# Substitutions in a nanobody designed against a VRR-NUC domain-containing protein

Target, a VRR-NUC domain-containing protein: MRESEIERRLAVSVKKMGGMAVKFTSPGLDGVPDRIVLLPGRKIAFVELKAPGKKPRPLQVKRMRQLKSLGFPVYVVDGVEQIGGVLDEICAT

Starting nanobody, numbered sequentially along the chain: QVQLVETGGGLVQPGGSLRLSCTASGFTFSHYEMNWVRQAPGKGLEWLSLIRSDGGSTSYADSVKGRFTISRDNAKNTLYLQMNSLQPDDTAVYFCARSVNGIAELFLEWLNHWGQGTQVTVSS

Folding the sequences together gives this model.
């Protein structure tokens, strides 16, 4: 399973829920998560995509902790089977 | 409401075995990774093991690798931990916890729902 297939399945699932999964970039801040997921009802989460079995780099972990400390949900997805649970969590916010 | 209930704890002699169960309700069990975590008397939380939502991948802390086996039955909404070769320093309260991140060992504080725990005591 490649990261690009995980990305595609995330985008399809989010779109079916009336949302958007958009690329997140910050030229002045390294290590930010790959995607922002937006769902109806002002629901937002940051999602890091990884190839199966790969883990976030230390700088990415630091950024995730910073975002989490501000109150934003943050997820790491390295398998398509995780997408259902991640979306369940975002919807519950 | 999300509910996780651990059972199977008890008193066992060194070298013995126990099998813990965690019954889940109130959520789509097959959407979640499941974890075992323990807390020894007077100690902090120690992550032990994770199993992916489809049962296809597992991971273990070095302290239990080779002795403990995590498994799940999604049809019964139940998580298991088979514990072999138990020693006195395995004495702890054992908790199950769900997650959606495949990195619970790095982010123990991100586990969002916990069971009440079951006591395991290993002594002569």
């Amino acid at each position: 399973m490649r990261e690009s297939e995980i990305e595609r399945r995330l985008a399809v699932s989010v779109k079916k829920m009336g949302g958007m999964a958009v690329k997140f970039t910050s030229p002045g801040l390294d290590g930010v998560p790959d995607r922002i997921v937006l769902l109806p009802g002002r629901k937002i989460a940051f999602v890091e995509l990884k190839a199966p079995g790969k883990k976030p780099r230390p700088l990415q972990v630091k950024r995730m902790r910073q975002l989490k400390s501000l109150g934003f949900p943050v997820y790491v997805v390295d398998g398509v089977e995780q997408i259902g649970g991640v979306l369940d969590e975002i919807c519950a916010t | 409401q999300v509910q996780l209930v651990e059972t199977g704890g008890g008193l066992v002699q060194p070298g013995g075995s126990l099998r813990l169960s965690c019954t889940a309700s109130g959520f789509t069990f097959s959407h979640y990774e499941m974890n075992w975590v323990r807390q020894a008397p007077g100690k902090g939380l120690e992550w032990l093991s994770l199993i992916r939502s489809d049962g296809g991948s597992t991971s273990y802390a070095d302290s239990v690798k080779g002795r403990f086996t995590i498994s799940r039955d999604n049809a019964k909404n139940t998580l298991y931990l088979q514990m072999n070769s138990l020693q006195p320093d395995d004495t702890a309260v054992y908790f199950c916890a769900r997650s959606v991140n495949g990195i619970a060992e790095l982010f123990l504080e991100w586990l969002n729902h916990w069971g009440q725990g079951t006591q395991v005591t290993v002594s002569s």

All structures and outcomes described here were computed from predictions of the binding interface, not measured.

## 1. N112M

The CDR3 substitution N112M scored below the starting design. N112 had formed a hydrogen bond with target E89, whereas methionine, whose side chain cannot donate one, found no stable partner. Binder Y32 also lost its hydrogen bond to E89, and binder N101 and I103 lost packing against target Y75 and K55, respectively. New packing of N101 against target V76 apparently did not compensate.

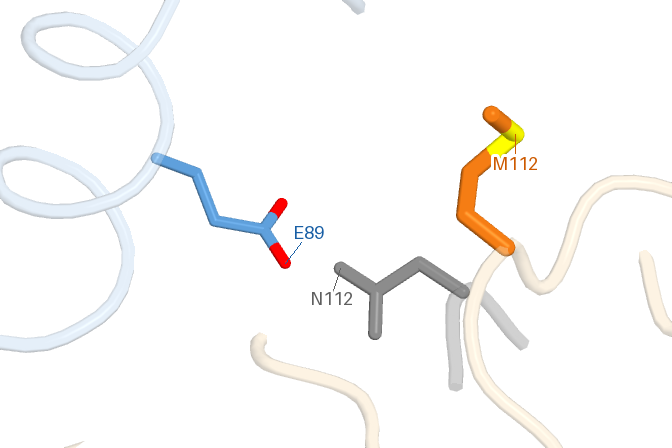
N112M near target E89, with the old side chain in gray, the new one in orange and target residues in blue. Here and below, any dashes link polar atoms that lie close in one sampled model; the text goes by what most predictions agree on, which may be fewer bonds.

## 2. S53K

Predicted binding was reduced by S53K in CDR2. The serine had only grazed target E81, and although a lysine might seem to complement that acidic residue, the variant could not be placed reliably on the target. No new contacts were therefore available to explain the result.

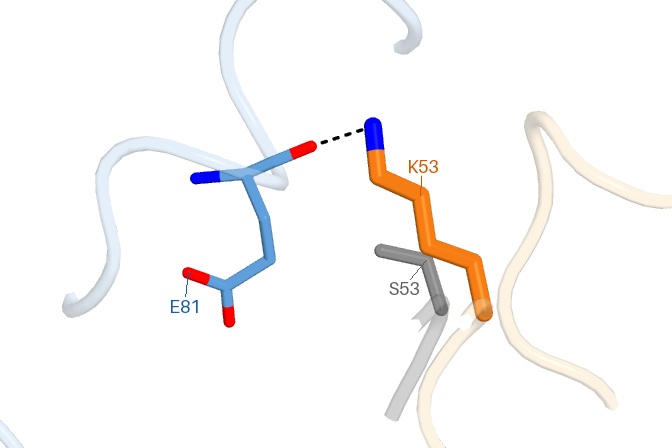
S53K beside target E81.

## 3. R52F and R98K

With R52F in CDR2 and R98K in CDR3, the modelled interface deteriorated sharply. In the starting design, R52 formed salt bridges with target D78 and E81 and rested against Q82, while binder R98 paired with target E89. The variant had no dependable binding mode. Phenylalanine removed a charge and lysine shortened a charged side chain, but their effects could not be separated.

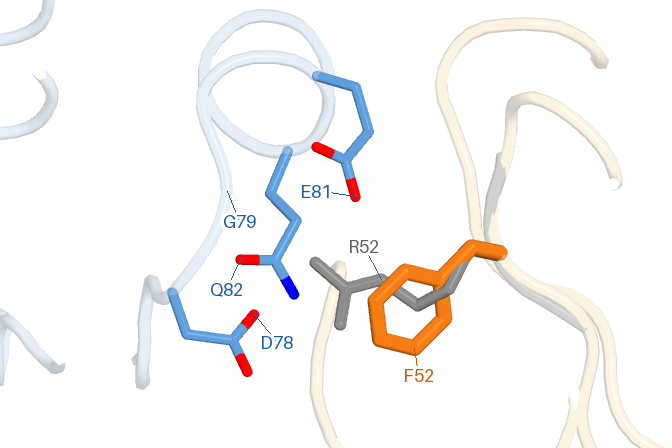
R52F with target D78, G79, E81 and Q82, the variant superimposed on the earlier design's pose.

## 4. V100L and F107P

Together, the CDR3 substitutions V100L and F107P were expected to reduce affinity. Leucine kept the valine's packing against target Y75, G85, V86 and E89, but proline gave up the phenylalanine's contacts with V61 and R65 on a target helix. The backbone hydrogen bond from binder L106 to target R65 disappeared, as did packing of binder R52 and N101 against target Q82 and Y75. Proline may have distorted the loop, although neither substitution was tested alone.

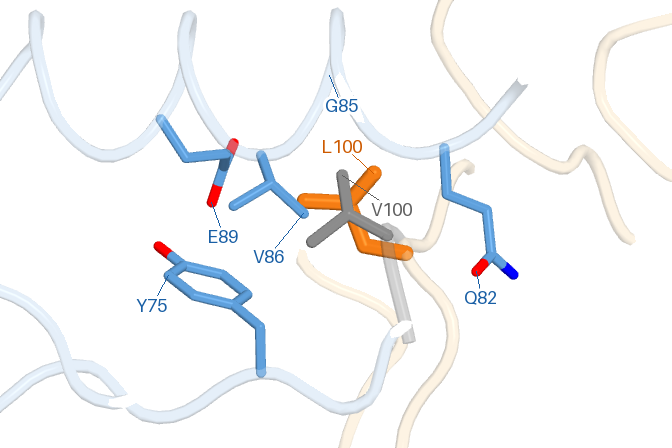
V100L among target Y75, Q82, G85, V86 and E89.

## 5. R52E

The CDR2 variant R52E scored far below the starting design, which remained the best design so far. The arginine that had paired with target D78 and E81 was replaced by a side chain sharing their negative charge, and no reliable complex was predicted. Lost attraction and added repulsion at this acidic patch were the likely causes.

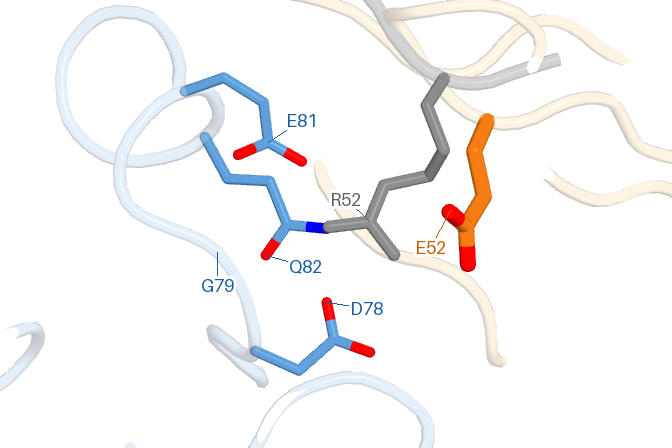
R52E near target D78, G79, E81 and Q82.

## 6. Y32F

The modelled interface improved with Y32F in CDR1, and this variant became the best design so far. Tyrosine had packed against target E89 and formed a hydrogen bond with it. Without the hydroxyl, the ring lay along G85, D88 and E89 of the same target helix, and binder N101 gained packing against target V76.

These adjustments appeared to outweigh the losses: binder I103 no longer touched target K55 and P56, and binder N112 lost its hydrogen bond to target E89.

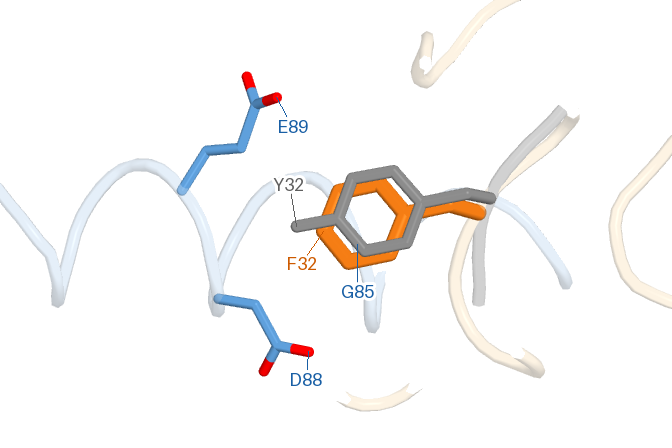
Y32F alongside target G85, D88 and E89.

## 7. V100Y and F107M

Adding V100Y and F107M to CDR3 of the Y32F design greatly reduced predicted binding. Y100 retained the valine's packing partners and added hydrogen bonds to target E89 and, through its backbone, target Q82. M107 still lay against target V61 and R65.

Elsewhere, binder H31 and I103 gained packing, but binder W110 lost contact with target R65, and binder E33 approached the like-charged target D78. The bulky tyrosine may have shifted the interface unfavorably, though the contacts did not explain so large a decline.

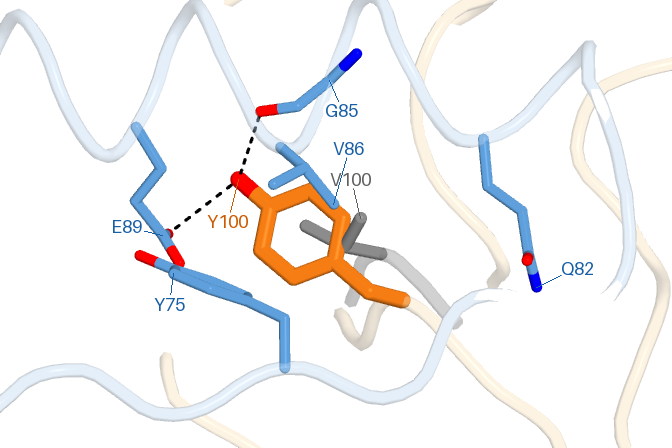
V100Y among target Y75, Q82, G85, V86 and E89.

## 8. R52F and N101Q

A variant combining R52F in CDR2 with N101Q in CDR3 scored far below the Y32F design. It removed the charge that paired with target D78 and E81 and lengthened the side chain resting on target V76. Its position on the target was uncertain, so the failure of charge pairing was a plausible cause but crowding by glutamine could not be excluded.

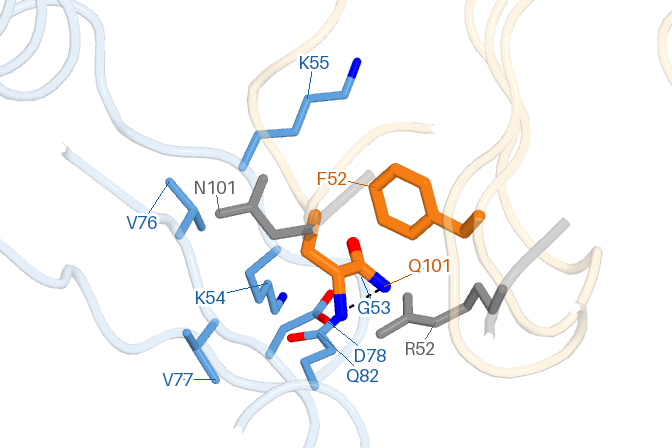
N101Q and R52F, with target residues including K55, V76, D78 and Q82.

## 9. S53K and R98P

A large loss of affinity was expected from S53K in CDR2 together with R98P in CDR3. S53 had made only marginal contact with target E81, whereas binder R98 had formed a salt bridge with target E89. No trustworthy arrangement emerged for the variant. S53K had already been unfavorable alone, and proline probably added to the cost by removing a charge and constraining the base of the loop.

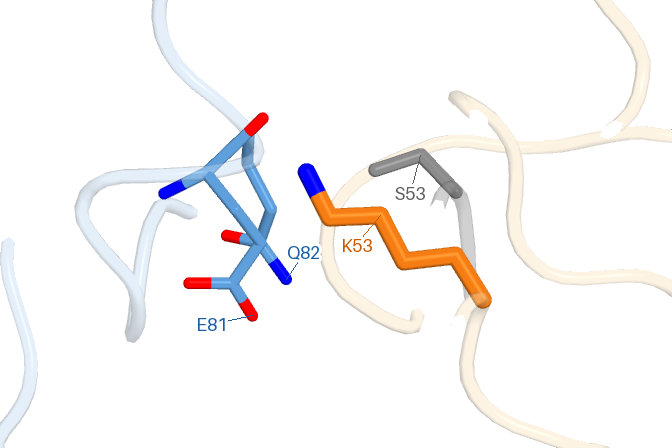
S53K near target E81 and Q82.

## 10. R52E and W110Y

The modelled interface deteriorated severely when R52E in CDR2 was paired with W110Y in CDR3. Tryptophan had covered target M64, R65, K68 and V74, a surface that the smaller tyrosine might fill less well. The complex was too uncertain to show this, however, and the charge reversal beside target D78 and E81 had already been very damaging on its own.

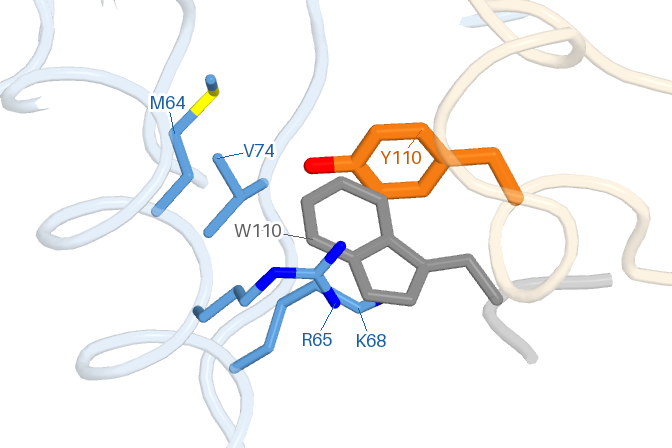
W110Y with target M64, R65, K68 and V74.

## 11. R52I and L106F

Predicted binding fell steeply with R52I in CDR2 and L106F in CDR3, leaving Y32F as the best design so far. L106 had only brushed target R65, while binder R52 had formed salt bridges with target D78 and E81 that isoleucine cannot make. The variant lacked a well-defined placement. Loss of the arginine was the likelier cause, although L106F was not isolated.

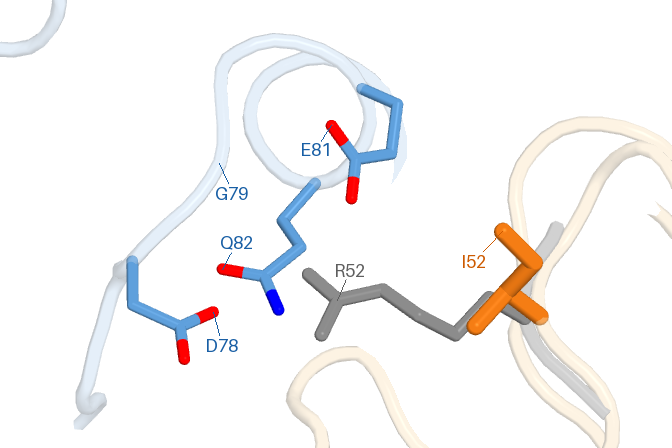
R52I near target D78, G79, E81 and Q82.

## 12. T28R and N101S

The combination of T28R in CDR1 and N101S in CDR3 scored above the Y32F design, and both substitutions were carried forward. Threonine had scarcely reached target D88, whereas the longer, positively charged arginine formed a salt bridge with it. Serine preserved the asparagine's packing against target V76 and added a hydrogen bond to that residue's backbone. Binder I103 also regained contact with target P56. Either new polar interaction could have contributed to the gain.

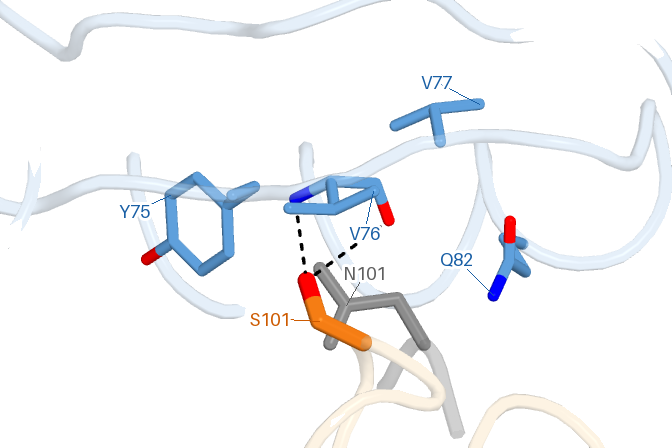
N101S with target Y75, V76, V77 and Q82.

## 13. R52K

Relative to the new best design so far, the conservative CDR2 substitution R52K was expected to reduce affinity. Lysine kept the salt bridges with target D78 and E81, so the contacts alone did not account for the difference. Arginine's broad, flat guanidinium group may span the acidic side chains with better geometry than lysine's compact amino group.

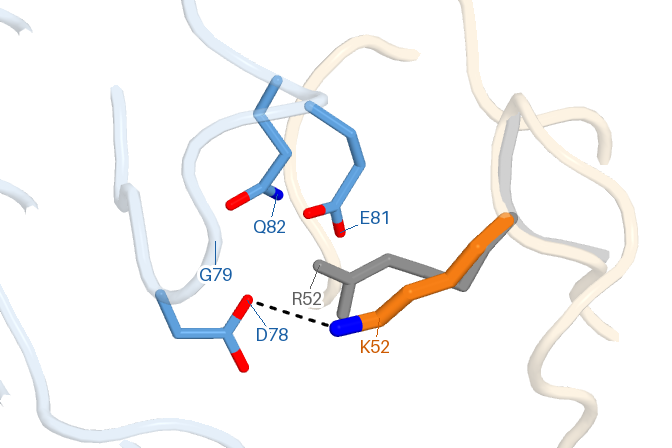
R52K near target D78, G79, E81 and Q82.

## 14. R52N and E109Y

With R52N in CDR2 and E109Y in CDR3, predicted binding was much reduced. Asparagine made no persistent contact in place of the salt bridges to target D78 and E81. Tyrosine exchanged the glutamate's salt bridge with target R65 for glancing contact with R65 and K68. Binder F107 also lost its packing against target V61 and R65, and binder W110 its contact with R65. Removing complementary charges at separate ends of the site probably loosened the interface.

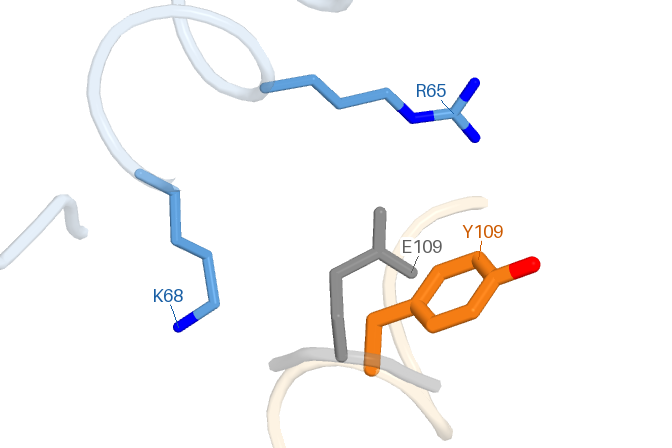
E109Y beside target R65 and K68.

## 15. F32V and S101G

F32V in CDR1 and S101G in CDR3 were together expected to enhance affinity, and this variant became the best design so far. Valine did not maintain the phenylalanine's contacts with target G85, D88 and E89, although neighboring binder H31 gained packing against G85. Glycine replaced the serine's contacts with a hydrogen bond directly between its own backbone and that of V76, in a target strand.

Binder I103 and E109 gained packing against target V61 and R65, respectively. Glycine may have let CDR3 settle closer to the strand, but the gain could not be assigned to either substitution.

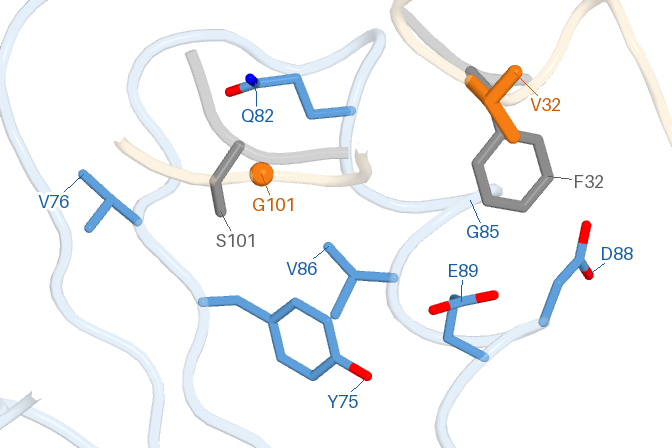
S101G and F32V, with target residues including Y75, V76, G85, D88 and E89.

## 16. R52P and I103L

The variant carrying R52P in CDR2 and I103L in CDR3 scored below the best design so far. Proline lost the arginine's salt bridges with target D78 and E81, along with its hydrogen bond and packing at target Q82. Leucine touched target P56, V61 and V76 as isoleucine had, while binder E109 lost packing against target R65. The contacts thus pointed toward R52P, without explaining why the decline was milder than in most other variants lacking R52.

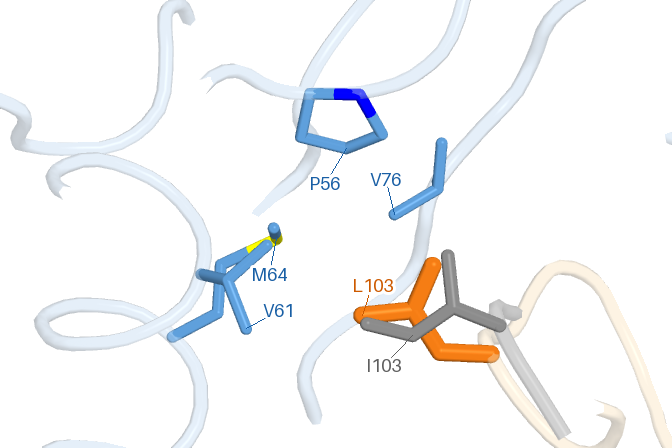
I103L among target P56, V61, M64 and V76.

## 17. W110E

W110E in CDR3 caused the modelled interface to deteriorate greatly. Tryptophan had packed against target M64, R65, K68 and V74 and formed a hydrogen bond to the V74 backbone. Glutamate contacted only K68, with which it formed a salt bridge.

The rest of the loop rearranged: binder I103 left target P56, V61 and V76 for Y75, and binder L106 and F107 picked up target V61 and K68, respectively. The new charge pair seemed a poor substitute for a broad aromatic surface.

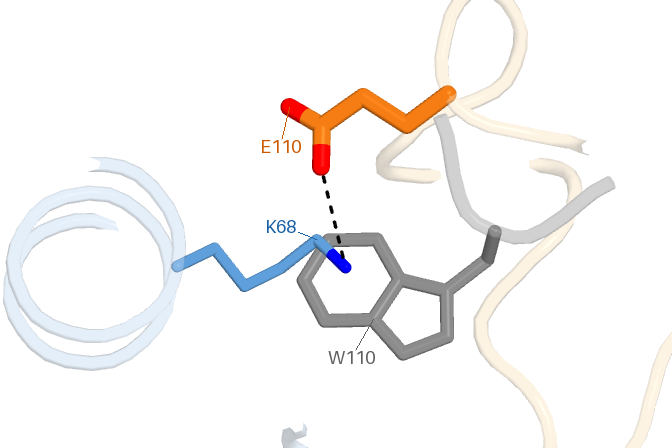
W110E beside target K68, with the earlier binder superimposed on the new pose.

## 18. G101W

Predicted binding was strongly reduced by G101W in CDR3, and the substitution was not kept. Tryptophan packed against target K68, V74 and Y75, but the glycine's backbone pairing with target V76 was lost. Although binder R28 gained packing against target D88, binder W110 lost its hydrogen bond to target V74, and binder I103 and E109 lost packing against target V61 and R65. The large ring probably pushed the loop's backbone away from the strand.

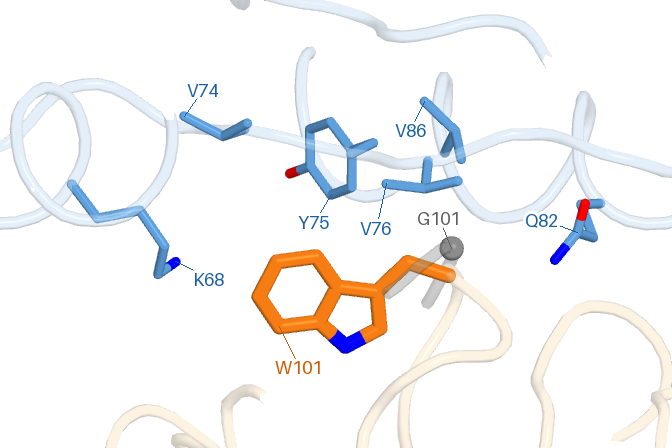
G101W with target K68, V74, Y75, V76, Q82 and V86.

## The final design and what the predictions favor

The best design overall was variant 15, which differed from the start by T28R, Y32V and N101G. It scored far above the starting nanobody, and its interface was predicted with confidence.

Final sequence: QVQLVETGGGLVQPGGSLRLSCTASGFRFSHVEMNWVRQAPGKGLEWLSLIRSDGGSTSYADSVKGRFTISRDNAKNTLYLQMNSLQPDDTAVYFCARSVGGIAELFLEWLNHWGQGTQVTVSS

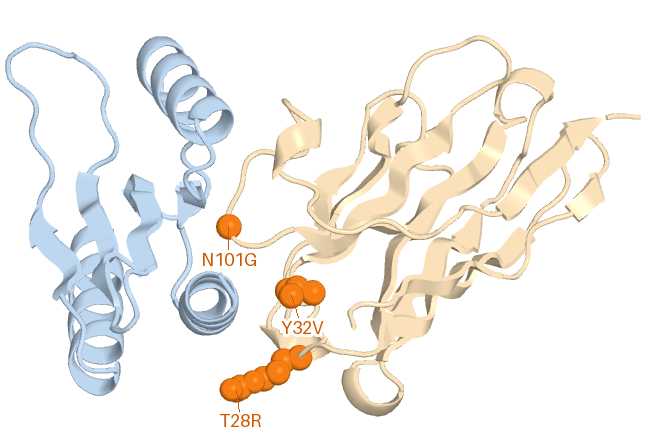
The final complex, with the target in pale blue, the binder in pale orange and side chains that differ from the start as orange spheres.

The predictions favor positive side chains facing the target's acidic residues. The clearest case was binder R52 against target D78 and E81: every variant that replaced it scored lower, even with lysine. Binder R28 and R98 paired with target D88 and E89, while binder E105 and E109 complemented the basic target K55 and R65, although none of these was changed alone.

In CDR3, the predictions favor a large aromatic residue at binder position 110, where tryptophan covered target M64, R65, K68 and V74. Hydrophobic binder V100, I103 and F107 supplied further packing, and the polar N112 was preferred to methionine. Small residues, serine and then glycine, appeared to suit binder position 101 by allowing a hydrogen bond to the backbone of target V76. Binder position 32 did not require its hydroxyl and, alongside G101, tolerated loss of the ring.

The changes to avoid, by these predictions, are removing or reversing the charge at binder position 52, lysine at 53, bulk at 101 and trading W110 for a charge pair. Larger residues at 100 and prolines at contact positions also look unfavorable, though they were only tried in combination. New local contacts did not ensure better predicted binding when the surrounding loop lost its fit.